Editing a minibinder against a RelE/ParE family toxin

The surface covered by the binder ran from a leucine-rich helical patch, across an arginine-bearing loop, to neighbouring strands. It belonged to a type II toxin-antitoxin system RelE/ParE family toxin from a Poribacteria bacterium, and the binder was a helical protein of 88 residues. Binding was never measured, and all structures and outcomes described here were computed.

Target sequence: MSTTSSLAAKSGSPNAPLRRPVPEASVSPEAQTQLDAIYDYVADRDPEAARRMSRRFDEVFLLLANTPHLGRDRSRLLPGARSFAVGNYVVFYSPIAGGIEVHRVLYGGRDLERAARE

Starting binder: DDEDFFMAMDVMLRDFMPPEEFAELMAAAREFPAELKAEFDRMVAAYNRGELDEDEDEGEVEKYRRFARRLIQRLRQLVRRLRRLQQQ

The predicted pose of the binder on its target:
Amino acid sequence: MSTTSSLAAKSGSPNAPLRRPVPEASVSPEAQTQLDAIYDYVADRDPEAARRMSRRFDEVFLLLANTPHLGRDRSRLLPGARSFAVGNYVVFYSPIAGGIEVHRVLYGGRDLERAARE
Amino acid sequence: DDEDFFMAMDVMLRDFMPPEEFAELMAAAREFPAELKAEFDRMVAAYNRGELDEDEDEGEVEKYRRFARRLIQRLRQLVRRLRRLQQQ
Repeated sequence: MSTTSSLAAKSGSPNAPLRRPVPEASVSPEAQTQLDAIYDYVADRDPEAARRMSRRFDEVFLLLANTPHLGRDRSRLLPGARSFAVGNYVVFYSPIAGGIEVHRVLYGGRDLERAARE
Repeated sequence: DDEDFFMAMDVMLRDFMPPEEFAELMAAAREFPAELKAEFDRMVAAYNRGELDEDEDEGEVEKYRRFARRLIQRLRQLVRRLRRLQQQ
């Protein structure tokens, strides 16, 4: 199984000398493309619903960045990875120093195993 | 701390109940934060280990929806119990 965690290697290691790190969500190019497609689809029908959905995902990313182990363990699909449901979607992510890395955002009926291989 | 717990409750549960009922649950969580956080954490851990799964063919969204509703039921039951004890 190819790991998608190699996509997270875009991080430069930040210096984090503080005792209270500022949690962040690093959204992969693939995940951003998936989010943009979701937002565009929804906005075409209802722009305000798209804004609400965007705020919803931002809230979830902040939550997971602060509490990275809240999602279900998916290490069998990708070492260290976890998943978290948002509405009809699933966020596939990994905890990292200072927050999370978001690998994919998939419609809830999608095959997570297939997505993790790609 | 308690603010991370309240944020988790808000993000995870608010869409699963009417706004007024959710506001009541959040108020109860602020009244009994340690007790509700302990139950919340216990249920999240069980969910993450797959202990709450009833059907191995359930999708991820279905598993979460059932978990969220069950968590709400457990927290509301706990609040009722705590308030009865407080009135004794």

Initially, binder M7, V11 and M12 covered target V60, L62, L63, L70 and F84, while binder R14 and D15 paired with target E59 and R56. The binder's third helix met the target loop around R72, and its fourth reached target R74, A85 and N88. Each round edited the parent sequence, meaning the best design up to that point.

Round 1 made the binder loop edits F32→Y and G59→D, where neither original residue had a steady contact with the target. The predicted verdict was improved binding, and both edits entered the parent sequence. Y32 made no contact, but D59 grazed target G108, and binder V61 now rested against that glycine too. An acid may have suited the vicinity of target R110, although the edits were not tested separately.

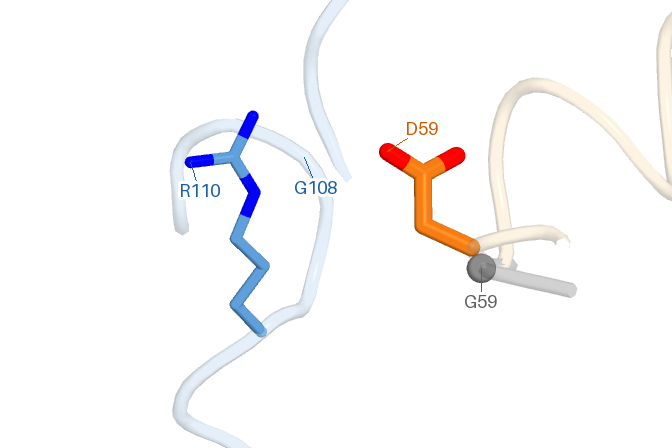
Binder G59→D near target G108 and R110, with the old residue in gray, the new side chain in orange and target residues in blue. Throughout, dashed lines are the polar contacts of just the one model drawn; a bond that most other predictions lack is treated as absent in the text.

Round 2 combined E3→Y, at a first-helix position without lasting contacts, and D15→Q, at the loop residue salt-bridged to target R56. I read the prediction as a loss for binding, and the parent sequence stood. Y3 lay against target T67, while Q15 only brushed R56. The added packing probably failed to repay the lost charge pair.

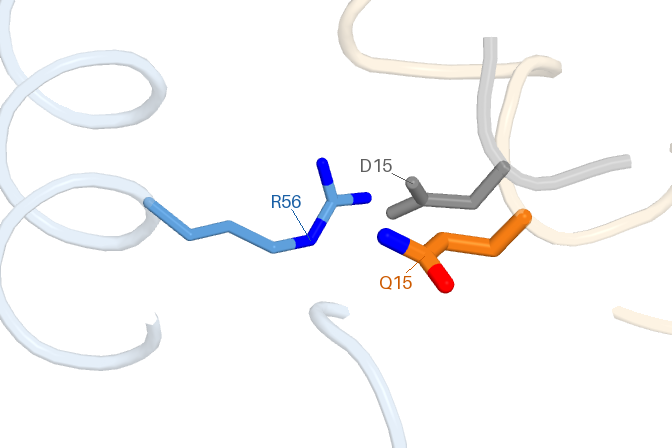
Binder D15→Q beside target R56.

Round 3 introduced F40→N in the third helix, where the ring had lightly touched target L70, and D53→H, at a loop acid paired with target R72. The variant was predicted to bind far more loosely than the parent sequence and was discarded. It could not be placed reliably on the target, so its contacts were unknown. Losing the salt bridge, or a hydrophobic group supporting the binder's fold, could have been responsible.

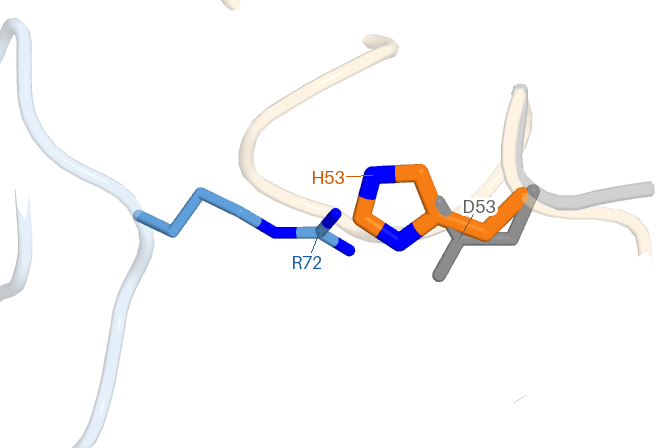
Binder D53→H beside target R72, with the variant laid onto the earlier design's pose.

Round 4 tried V44→I, at a third-helix residue resting on target L70, with D59→E, at the aspartate grazing target G108. Incorporating them left predicted affinity about the same, and neither was kept. I44 still met L70, and the new glutamate formed a salt bridge with target R110. Binder V61 also reached target Y89, and binder R65 hydrogen-bonded to the backbone of target G87. These conservative edits seemed tolerated, but the extra contacts brought no evident benefit.

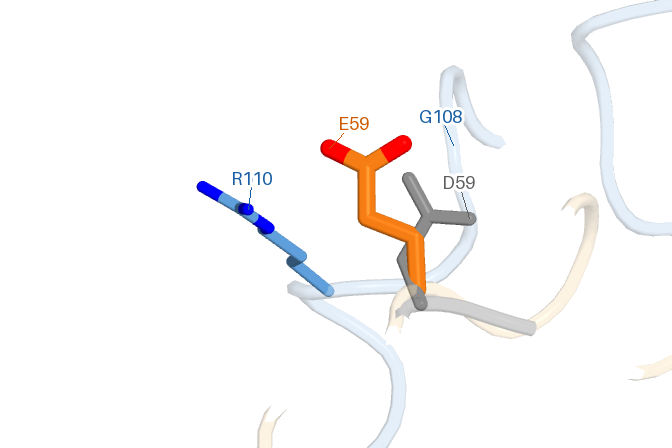
Binder D59→E near target G108 and R110.

Round 5 paired N48→E with D59→Q. In the third helix, N48 had hydrogen-bonded to the target backbone from H69 to R72, while D59 had skimmed target G108. So edited, the binder was expected to bind much less readily, and it was set aside. E48 instead paired with target R82, and Q59 brushed target G108 and R110. A carboxylate cannot donate hydrogen bonds as an amide does, which plausibly cost the binder its hold on the loop.

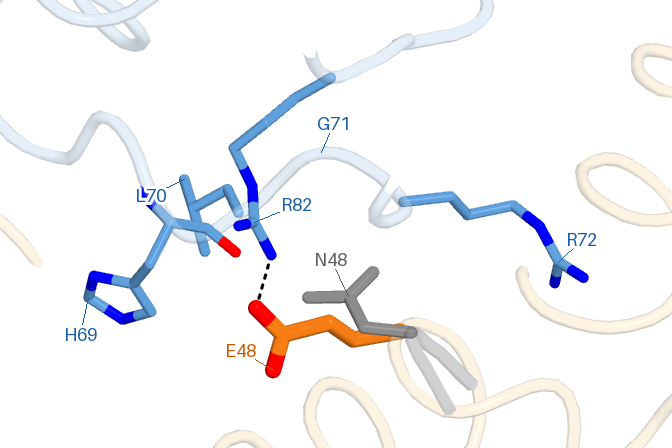
Binder N48→E with target H69, L70, G71, R72 and R82.

Round 6 made A8→F, at a first-helix alanine just touching target L63 and L70, and D59→T, beside target G108. The computed verdict was greatly reduced binding, leaving the parent sequence in place. No dependable bound arrangement emerged. The ring may have been too large for the space by the leucines, though the loop acid was lost as well.

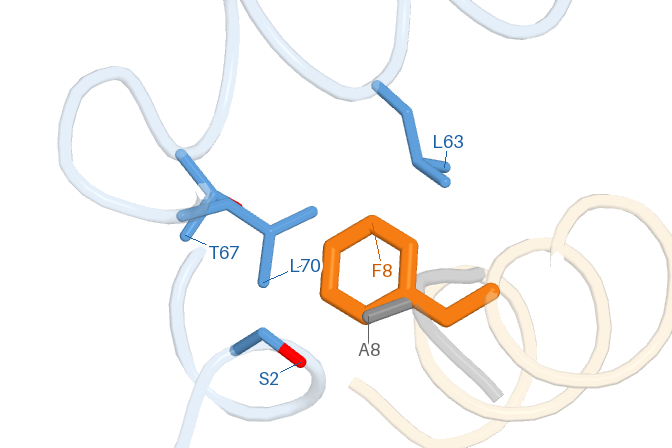
Binder A8→F with target S2, L63, T67 and L70.

Round 7 changed the first helix with D4→S and M12→F. D4 had grazed target N66 and T67, and M12 had nestled against target L70 and F84. To my reading, this was a large loss for predicted binding, and it was not carried forward. S4 brushed target L63 and T67, and F12 kept the methionine's partners. Binder V11, however, traded target V60 for F84, while binder M7 and V44 lost target L62 and L70, respectively. A rigid ring may have displaced its neighbours where flexible methionine had fitted.

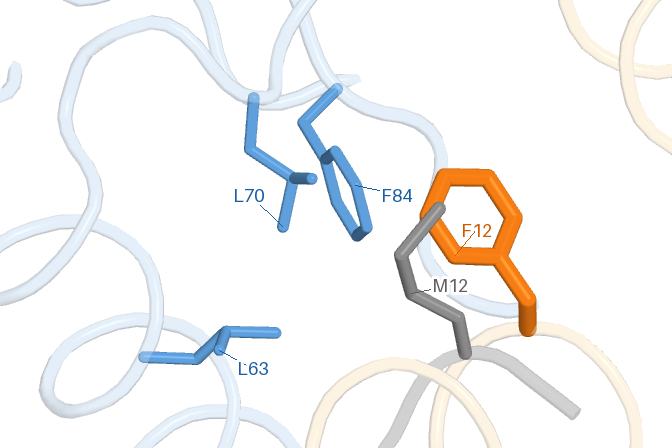
Binder M12→F among target L63, L70 and F84.

Round 8 combined R14→F and E60→D. In the first helix, R14 had paired with target E59 while lying near the like-charged target R56; in the fourth, E60 had bridged target R72 and R74. Modelled binding was much looser than for the parent sequence, which was retained. F14 found no steady partner and D60 kept only R74, although binder A8 settled against target L63. Lost salt bridges probably outweighed any relief of repulsion.

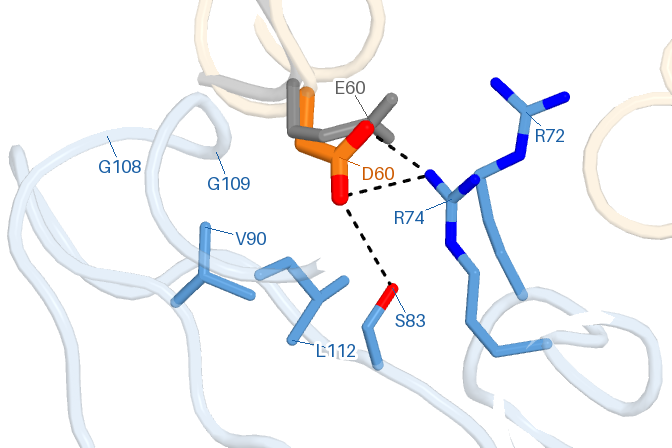
Binder E60→D with surrounding target residues, including R72 and R74.

Round 9 applied D59→H and E60→K to the adjacent acids, the first grazing target G108 and the second paired with target R72 and R74. Incorporating these edits sharply reduced predicted affinity, and both were dropped. The binder's position on the target became uncertain. Removing both negative charges and directing a lysine toward arginines would plausibly have turned attraction into repulsion.

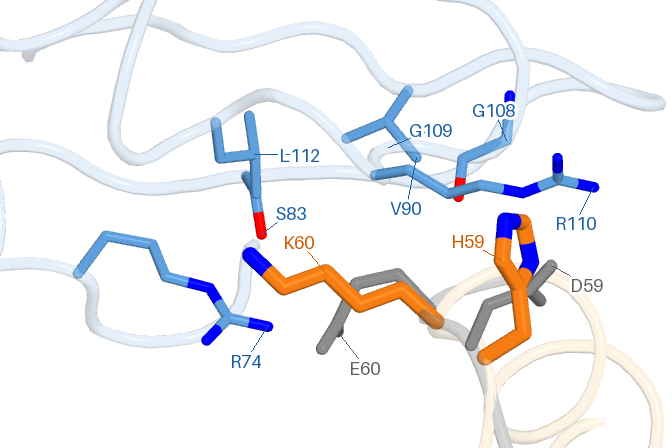
Binder E60→K and D59→H near target R74, G108 and R110, with the variant laid onto the earlier design's pose.

Round 10 tested A8→E, at the alanine brushing target L63 and L70, with D59→N, next to target G108. The resulting binder was predicted to engage far less readily and was not adopted. E8 pressed on L70 and N59 on target G108 and G109, but binder M7 lost target L62 and binder V44 lost L70. A larger, charged residue may have disturbed the hydrophobic patch, with the neutralized loop possibly contributing.

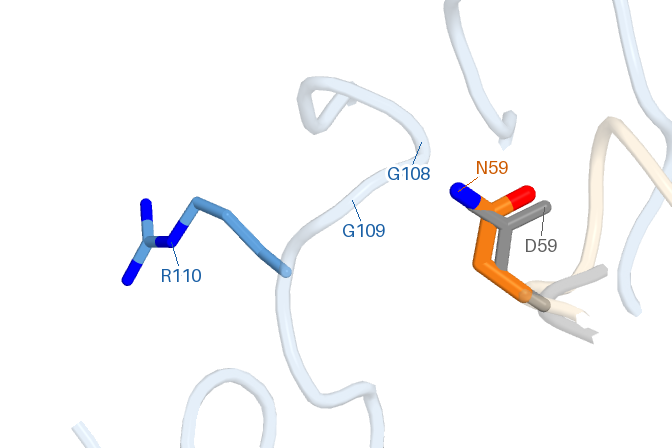
Binder D59→N near target G108, G109 and R110.

Round 11 joined V11→I to D59→A. In the first helix, V11 had packed against target V60 and L63 and made a backbone hydrogen bond with target R56; D59 had lightly met target G108. The verdict was reduced predicted binding, so the parent sequence remained. I11 kept R56 and L63 but exchanged V60 for target E59, while A59 still grazed G108 and binder A8 gained packing on L63. Either a poorer fit of isoleucine or the missing charge could have explained the decline.

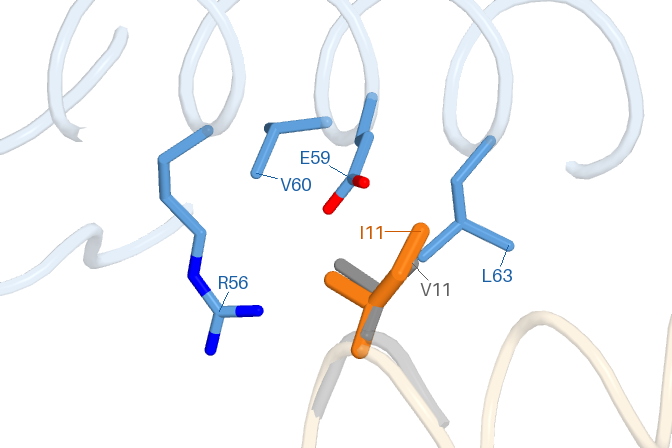
Binder V11→I with target R56, E59, V60 and L63.

Round 12 made F22→L in the second helix and D57→E in a loop, both at positions without steady target contacts. I took the prediction as a gain for binding, and this variant became the parent sequence. Neither new residue engaged the target, yet binder F40 now packed against target L70 and binder Y64 against target F84. A small adjustment of the helices was conceivable, but the edited residues' own contacts offered no explanation.

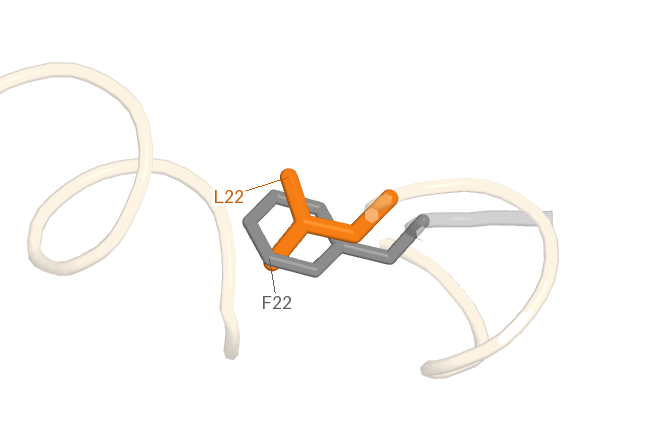
Binder F22→L, with no target residue close enough to be drawn.

Round 13 combined A8→L, at the light contact with target L63 and L70, and E60→Y, at the glutamate then paired with target R74. Binding was computed to be far looser than for the parent sequence, and the edits were rejected. No trustworthy complex was obtained. Crowding at binder position 8, even by a hydrophobic residue, and loss of the salt bridge were both plausible causes.

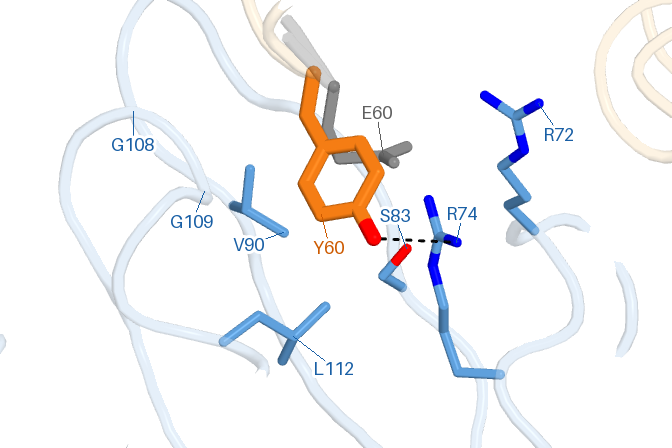
Binder E60→Y with surrounding target residues, including R74, S83 and V90.

Round 14 introduced Y47→F in the third helix and V61→H in the fourth. Y47 had lain against target R72 and shared a backbone hydrogen bond with it, while V61 had rested on target N88 and G108. Incorporating the pair greatly lowered expected affinity, and the parent sequence was unchanged. F47 kept the packing without the hydrogen bond, and H61 kept only N88. The missing hydroxyl may have mattered, as may the poor fit of a polar ring in valine's place.

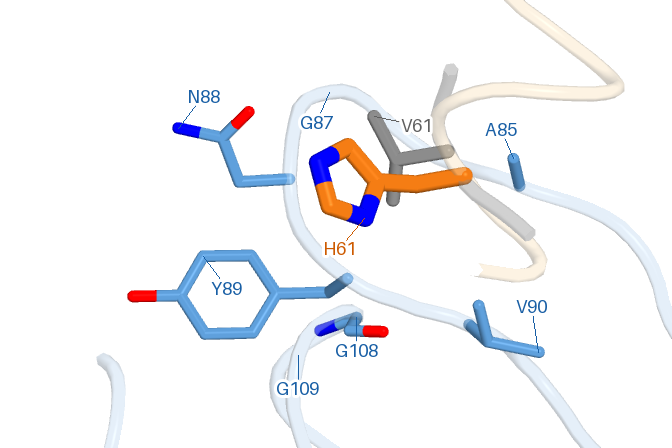
Binder V61→H with surrounding target residues, including N88 and G108.

Round 15 edited the fourth helix with K63→Q and A68→I. K63 had placed a positive charge near target R72, and A68 had lacked a steady partner. With these edits the binder was predicted to bind more readily, and it became the parent sequence. Q63 hydrogen-bonded to R72, while I68 made no lasting contact. Binder E60 gained a hydrogen bond to target S83 and packing on target V90, and binder N48 regained a bond to the backbone of target L70. Exchanging repulsion for a hydrogen bond was a likely reason, although I68 could have helped indirectly.

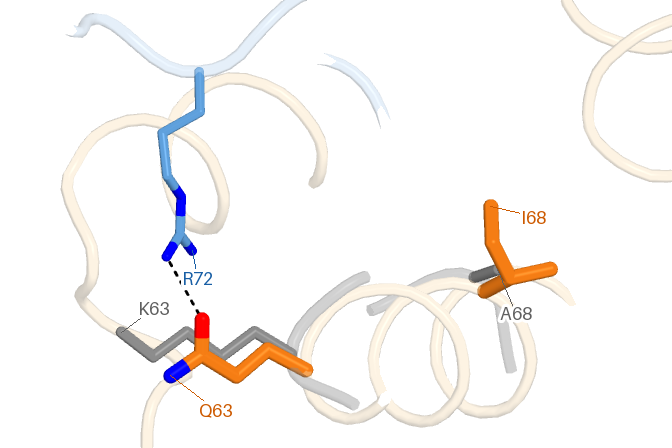
Binder K63→Q and A68→I, shown with target R72.

Round 16 paired F40→M, at a ring by then only brushing target L70, with E60→L, at the glutamate engaging target R74, S83 and V90. The modelled verdict was much weaker binding, and neither edit was retained. M40 had no steady contact, and L60 packed against target R74, V90 and L112 without polar bonds. Binder N48 lost its bond to L70, and both it and binder Q63 lost their contacts with target R72. Hydrophobic packing apparently could not replace the glutamate's interactions.

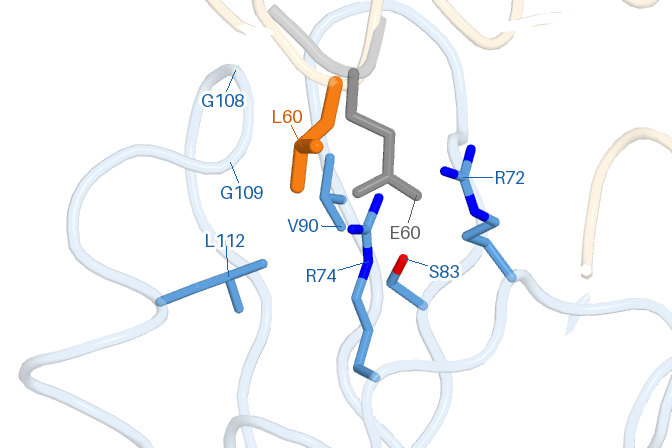
Binder E60→L with surrounding target residues, including R74, S83, V90 and L112.

Round 17 made N48→P and D59→K. N48 had bonded to the backbone of target H69, L70 and G71 and leaned on target R72, while D59 had packed against target G108. As I saw it, the prediction was a large loss for binding, and the parent sequence stood. The variant had no reliable placement. Proline lacks the side-chain amide and can distort a helix, and lysine may have been repelled by target R110.

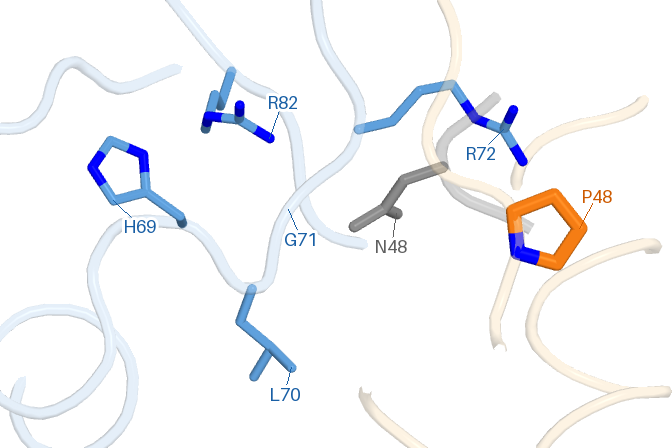
Binder N48→P with target H69, L70, G71, R72 and R82.

The best design was therefore that of round 15, carrying F22→L, F32→Y, D57→E, G59→D, K63→Q and A68→I. It was predicted to bind far better than the starting design, with a confidently modelled interface.

Final binder: DDEDFFMAMDVMLRDFMPPEELAELMAAAREYPAELKAEFDRMVAAYNRGELDEDEEEDEVEQYRRFIRRLIQRLRQLVRRLRRLQQQ

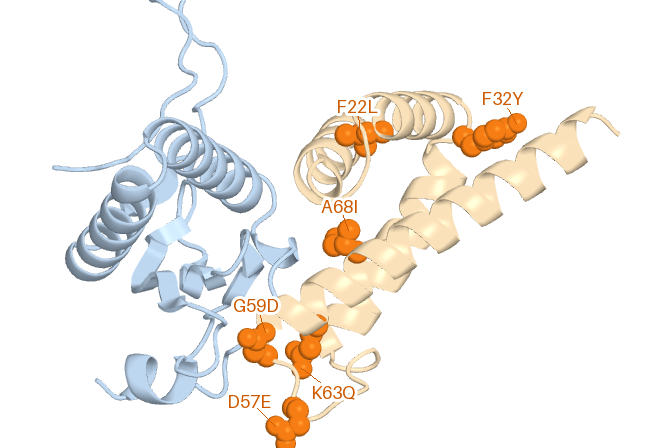
The whole final complex, with the target in pale blue, the binder in pale orange and side chains that differ from the start as orange spheres.

Because every round changed two residues, preferences at single positions remained inferences. Over the target's hydrophobic patch, the predictions favored flexible methionines at binder positions 7 and 12, valine at 11 and a small alanine at 8, bordered by R14 and D15 opposite target E59 and R56. At the target's R72 loop, they favored binder N48 for backbone hydrogen bonds, with tyrosine at 47, an acid at 53 and neutral, polar glutamine at 63. Toward the strands, they favored an acid at binder position 59, the full reach of glutamate at 60 and compact valine at 61, alongside the unedited Y64 and R65. They argued against adding bulk at binder positions 8, 11 and 12, replacing the amide at 48, trading salt bridges for packing, and placing positive charge beside the target's arginines.